Binder mutations against a Kiloniella nuclear transport factor 2 family protein

Target sequence: MPKERQSQQNHSLVVTTRSAIDKAHTVFLRWVEAVSTRDIDTVLALYVEDAFLVPTLQNKICSTTQDRCLYFEMLFGNPDLNCRVDEWYARSNHNQKTVVLSGLYTFTFTVDKSRQTIPARFIFTFECINSKWLITGHHSSQFI

Starting binder, the first working design: MKKRKFSEKSSRELRREFWRALDIAEERFGDDASEILLRYAVAFAKAEDDEDRERVLQALLQI

Backbone model:
Amino acid sequence: MPKERQSQQNHSLVVTTRSAIDKAHTVFLRWVEAVSTRDIDTVLALYVEDAFLVPTLQNKICSTTQDRCLYFEMLFGNPDLNCRVDEWYARSNHNQKTVVLSGLYTFTFTVDKSRQTIPARFIFTFECINSKWLITGHHSSQFI
Amino acid sequence: MKKRKFSEKSSRELRREFWRALDIAEERFGDDASEILLRYAVAFAKAEDDEDRERVLQALLQI
Repeated sequence: MPKERQSQQNHSLVVTTRSAIDKAHTVFLRWVEAVSTRDIDTVLALYVEDAFLVPTLQNKICSTTQDRCLYFEMLFGNPDLNCRVDEWYARSNHNQKTVVLSGLYTFTFTVDKSRQTIPARFIFTFECINSKWLITGHHSSQFI
Repeated sequence: MKKRKFSEKSSRELRREFWRALDIAEERFGDDASEILLRYAVAFAKAEDDEDRERVLQALLQI
């Protein structure tokens, strides 16, 4: 009885921690696919209205839905755009309300018949808002 | 041949169906299923063609 309760409590905490990370990771995978298929409505819906996007390929901090829309419209003008995730790491806060996901991805696309390969470092922050996990921050910087 | 190509419209519909099915499953099964549902999302992301993606979707619909 005591062993099972203590084990259940420890197991439940671990499961809850994995639940937040798993859910944010799922949102991240949806983001990757939306970018690689140029699905602007889906990608915009993954960000909360006041999220920050600090993009690799534009010299601007995108702080509104309109800012992000203009950025992704420019990015999605590349019909062979692809995003490949190279590695990732995730952590959640002790309250299981936020997740930070950081890693490396590589964008490939063609500009004026020249193939571009842009390896970048990323960090995403996610929050659970009204039972939905959304991107609250996204920084991307070119890998040196 | 065993493989067939989906049209761009059929491929987009397949992807939309998958993510909708995943959203429904998350609401249905709750937090305890988060790891299993992530495995389906990973398999879908790693699939090499739309026939394999469709198999992942059909498997998801059976849970």

All structures and binding changes here are computed predictions rather than laboratory observations.

1. Are D31S and S34D, in the binder's second helix, a good idea or a bad idea for binding? Result: A bad idea; predicted binding drops. Binder D31 gives up its salt bridge to target K23, and S31 hydrogen bonds to S19 through the backbone. D34 takes over the bridge but loses serine's hydrogen bond and packing with target D22, apparently a poor trade.

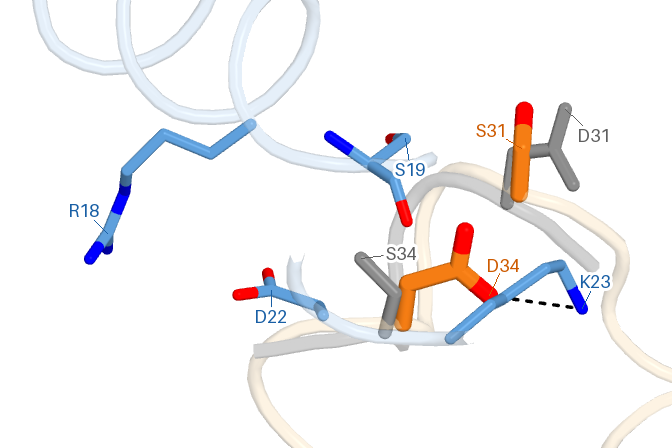
S34D and D31S near target S19, D22 and K23, with old side chains gray, new ones orange and target residues blue. Only one of the repeated predictions is pictured each time, with dashes for its possible hydrogen bonds; only those that persist from model to model count as bonds in the text.

2. Is the variant with second-helix mutations E35D and L38Q worse at binding than the working design? Result: Yes, it is predicted to be worse. The shorter D35 loses a salt bridge to target R18 and sits near the like-charged D22. Q38 hydrogen bonds to target H25 but gives up leucine's packing against H25 and T26. Binder W19 also loses its hydrogen bond to target E33.

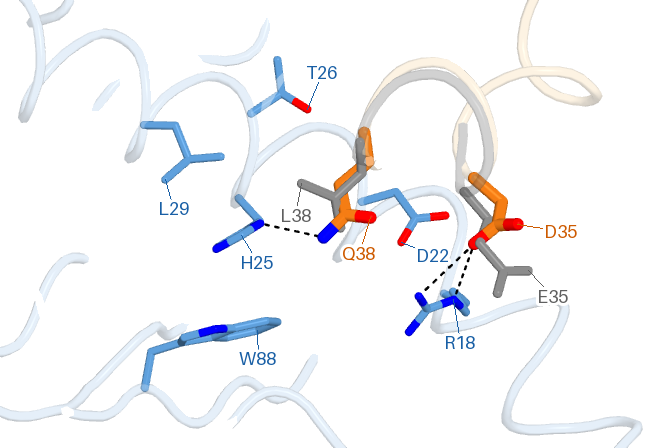
L38Q and E35D with target R18, D22, H25 and T26.

3. Do D23Q, in the first helix, and S34Y improve complementarity with the target? Result: No, predicted binding worsens sharply. Binder D23 formed a salt bridge with target R30, which neutral glutamine cannot do, and S34 nestled against target S19, D22 and K23. The variant has no reliable placement, so its contacts cannot be read.

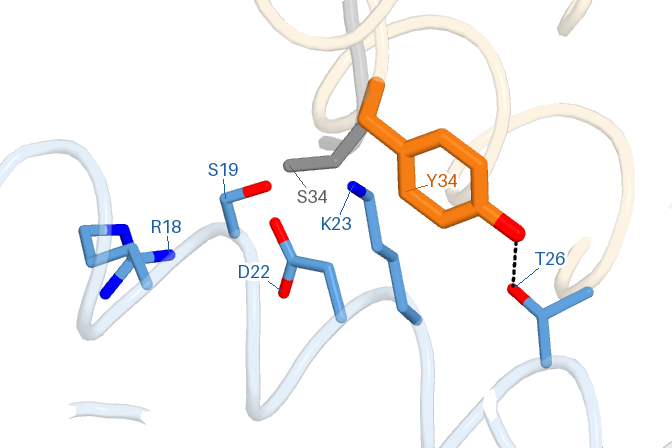
S34Y with target S19, D22 and K23.

4. Do first-helix E26Q and second-helix S34Y affect how the binder binds? Result: They seem to: predicted binding weakens greatly, again with no trustworthy pose. Binder E26 only grazed target T26. The tyrosine shared with step 3 is the likelier cause, perhaps too bulky for serine's space, though it is not tested alone.

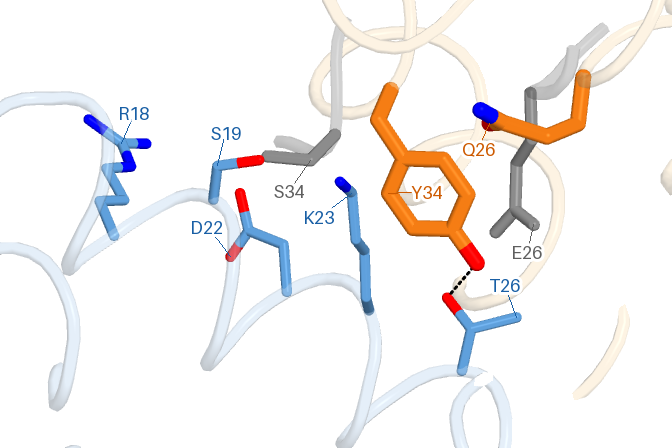
S34Y and E26Q with target S19, D22, K23 and T26.

5. Does L38N damage binding to the target? Result: It doesn't; predicted binding improves, and this becomes the working design. Leucine merely packed against target D22, H25 and T26. Asparagine still packs on D22 and hydrogen bonds to its backbone, to H25 and to T26. A short amide seems to suit this polar patch, even though binder S34 loses contact with D22 and binder W19 loses its hydrogen bond to E33.

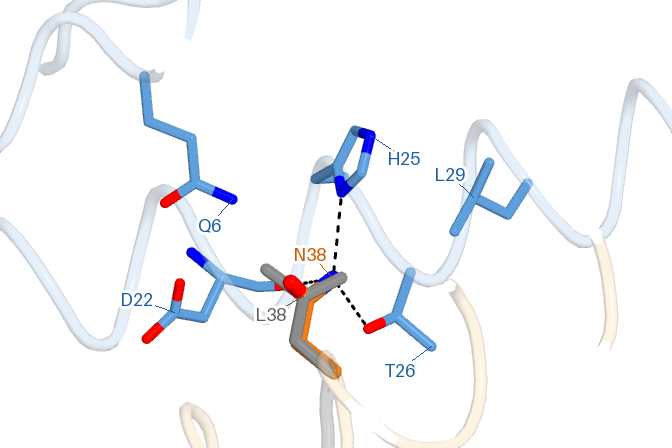
L38N with target D22, H25 and T26.

6. Is combining D23Y and D31Y a good or a bad idea? Result: A bad one; predicted binding drops steeply. The two aspartates, one on each helix, paired with target R30 and K23. The uncharged tyrosines offer little in return: Y23 has no lasting contact and Y31 just brushes target S19.

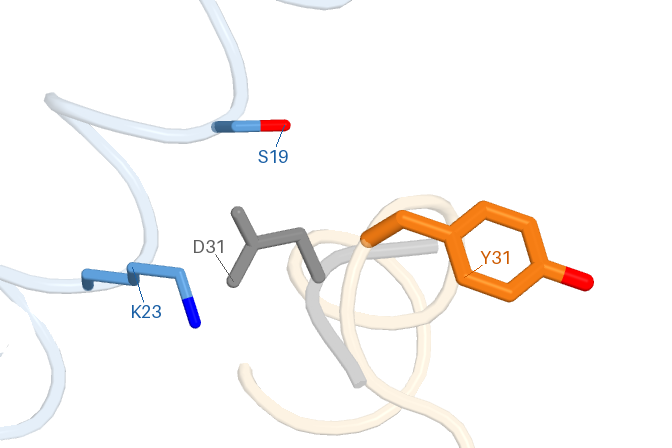
D31Y with target S19 and K23.

7. Does the D31E and N38Q variant bind less well than the working design? Result: Yes, far less well in the prediction. Both side chains keep their chemistry but grow by one carbon. E31 loses the salt bridge to target K23, while Q38 keeps the hydrogen bond to target H25 but loses those to T26 and the D22 backbone. Length appears to matter.

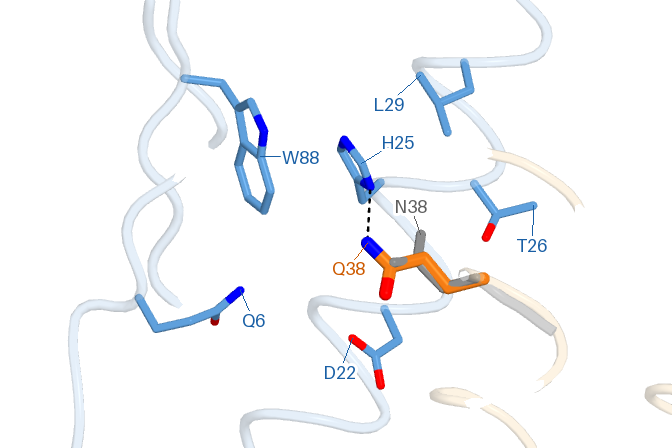
N38Q with target D22, H25 and T26.

8. Do E26D and D31W improve the fit to the target? Result: No, predicted binding is about unchanged, and the working design stays. Binder position 31 loses its salt bridge to target K23, but D26, on the first helix, forms one instead. Tryptophan packs against target S19, A20 and W133. These gains may offset the loss.

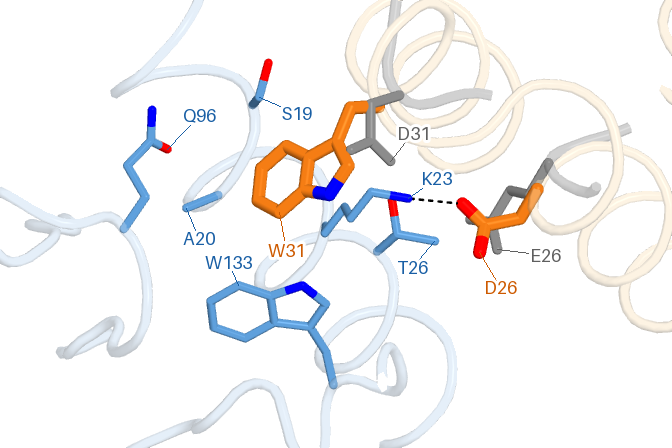
D31W and E26D with target S19, A20, K23 and W133.

9. Does E35P affect binding? Result: It seems to: predicted binding weakens. Binder E35 packed and formed a salt bridge with target R18, and made a backbone hydrogen bond to D22. Proline scarcely reaches either. It lacks a backbone NH to donate and may also disturb the second helix.

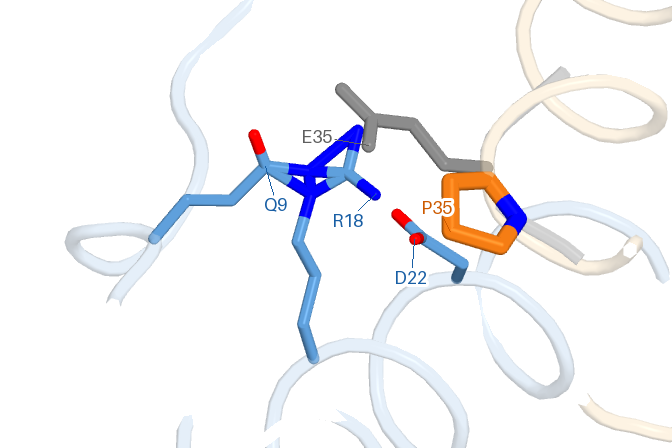
E35P with target R18 and D22.

10. Does K46N, further along the second helix, harm binding? Result: It doesn't; predicted binding is about the same, and the mutation is not kept. Neither lysine nor asparagine makes steady contact with the target, which probably explains the indifference.

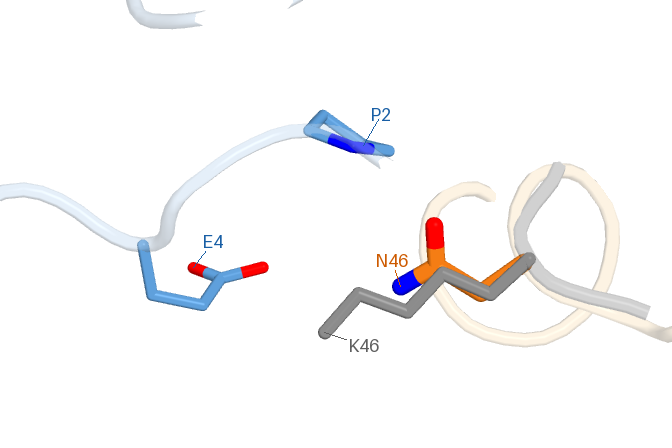
K46N with target P2 and E4.

11. Would W19Q with E35N be a good idea or a bad one? Result: A bad one; predicted binding falls sharply, leaving no dependable pose. Binder W19, on the first helix, lay against target L29, R30 and E33, a broad surface that glutamine is unlikely to cover. Asparagine also removes the charge that paired binder E35 with target R18, so either mutation could contribute.

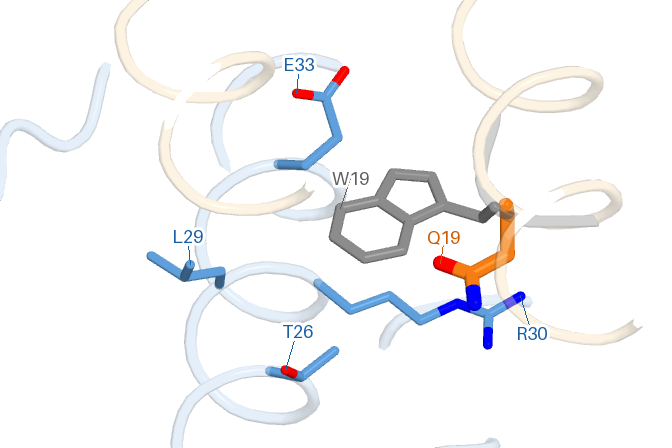
W19Q with target L29, R30 and E33, the variant overlaid on the earlier design's pose.

12. Is the S34A and N38L variant a poorer binder than the working design? Result: Yes, it is predicted to be much poorer. A34 still packs against target S19 and K23 but loses serine's hydrogen bond to S19. L38 restores the original packing at the cost of all of asparagine's hydrogen bonds, which step 5 suggests is the larger loss.

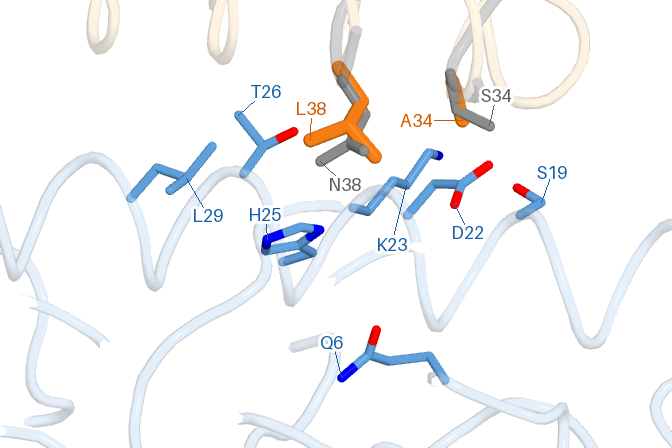
N38L and S34A with target S19, D22, K23, H25 and T26.

13. Does N38Q alone improve complementarity? Result: No, predicted binding worsens greatly. Glutamine packs on target D22 and H25 but hydrogen bonds only to H25. Its amide probably extends too far to engage T26 and the D22 backbone. This mutation could by itself account for step 7.

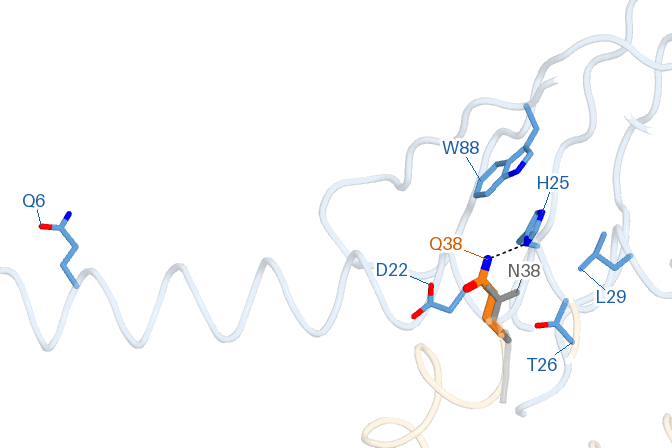
N38Q with target D22, H25 and T26.

14. Do D23F and S34D change how well the binder binds? Result: They seem to: predicted binding weakens. F23 loses the salt bridge to target R30 and finds no stable contact. D34 keeps serine's contacts and adds a salt bridge to target K23. The lost R30 pairing is a plausible cause, although D34 also featured in the decline at step 1.

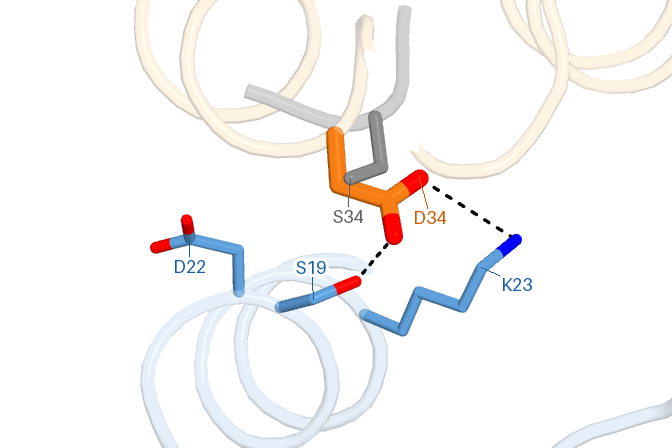
S34D with target S19, D22 and K23.

15. Do S34A and A45V, both in the second helix, damage binding? Result: They don't; predicted binding improves, and both join the working design. A34 gives up the hydrogen bond to target S19 but still packs on S19 and K23. Binder A45 only skimmed target L29, whereas the larger valine packs against it, as binder V42 now does too. Better hydrophobic packing is a likely reason, though neither mutation is tested alone.

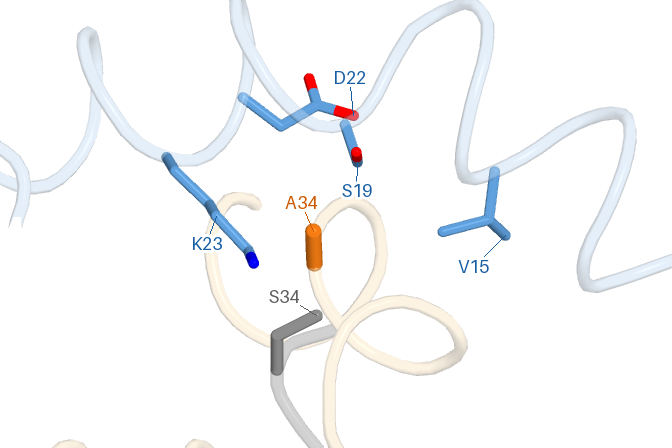
S34A with target V15, S19, D22 and K23.

16. Are second-helix E35P and L37Y a good or a bad idea together? Result: A bad idea; predicted binding drops. In this working design, binder E35 has no bridge to target R18 and lies near the like-charged D22. Proline removes that charge and packs on D22, while neither L37 nor Y37 holds a contact. The contacts don't explain the drop; proline may strain the helix.

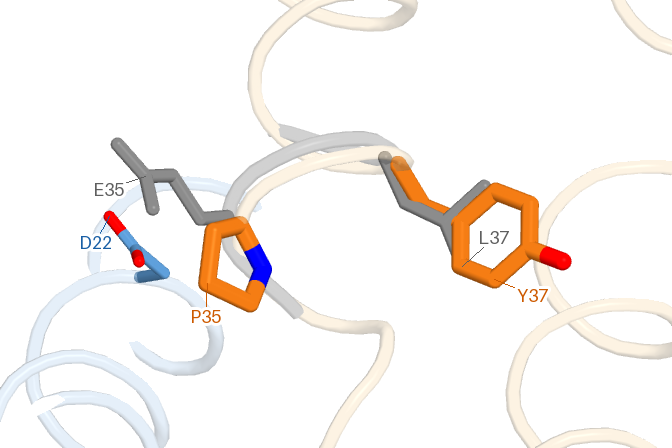
E35P and L37Y with target D22.

17. Is the L37Y and K46E variant worse at binding than the working design? Result: Yes, it is predicted to be worse. Neither second-helix position touches the target consistently, before or after, and binder E35 even regains its packing and salt bridge with target R18. The contacts leave this decline unexplained.

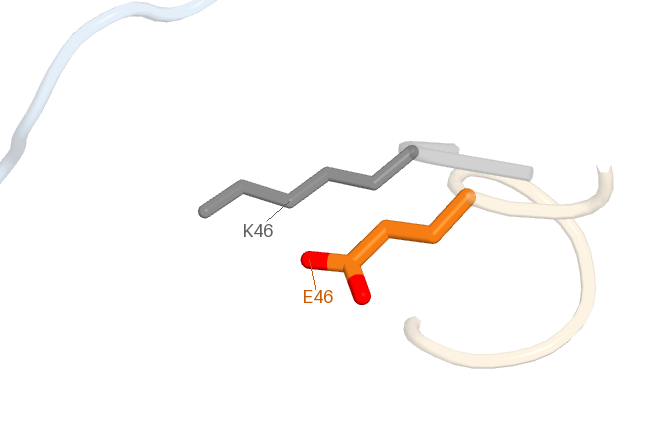
K46E, with no target residue near enough to be drawn.

The best design carries S34A, L38N and A45V, and is predicted to bind far better than the start: MKKRKFSEKSSRELRREFWRALDIAEERFGDDAAEILNRYAVAFVKAEDDEDRERVLQALLQI

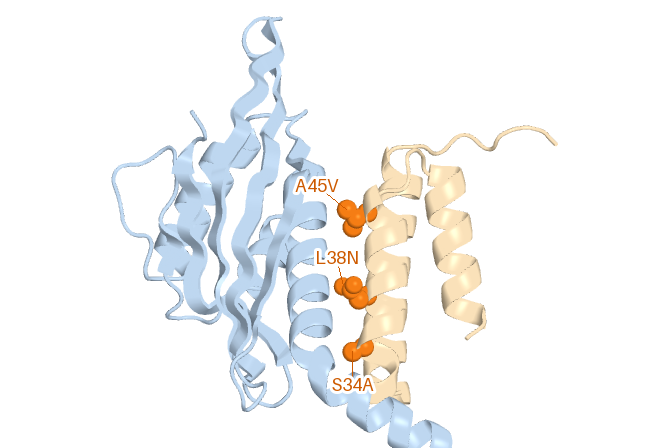
The final complex, with the target pale blue, the binder pale orange and side chains that differ from the start as orange spheres.

On this helical face of the target, the predictions most clearly favor asparagine at binder position 38, hydrogen bonding to target H25, T26 and the D22 backbone. Leucine and the longer glutamine both fare worse. They also favor a small residue at binder 34, against target S19 and K23, and hydrophobic side chains at binder 42 and 45, where valines meet target L29.

The favored design keeps binder W19 across target L29, R30 and E33, and three salt bridges: binder R15 to target E33, binder D23 to target R30, and binder D31 to target K23. R15 is never varied, and the K23 partner seems able to move to binder 26 when tryptophan fills 31.

The predictions argue against proline at binder 35. They also disfavor tyrosine or aspartate at 34, tyrosine at 37, and losing W19 or the charge at 23, although those changes are only seen in pairs of mutations.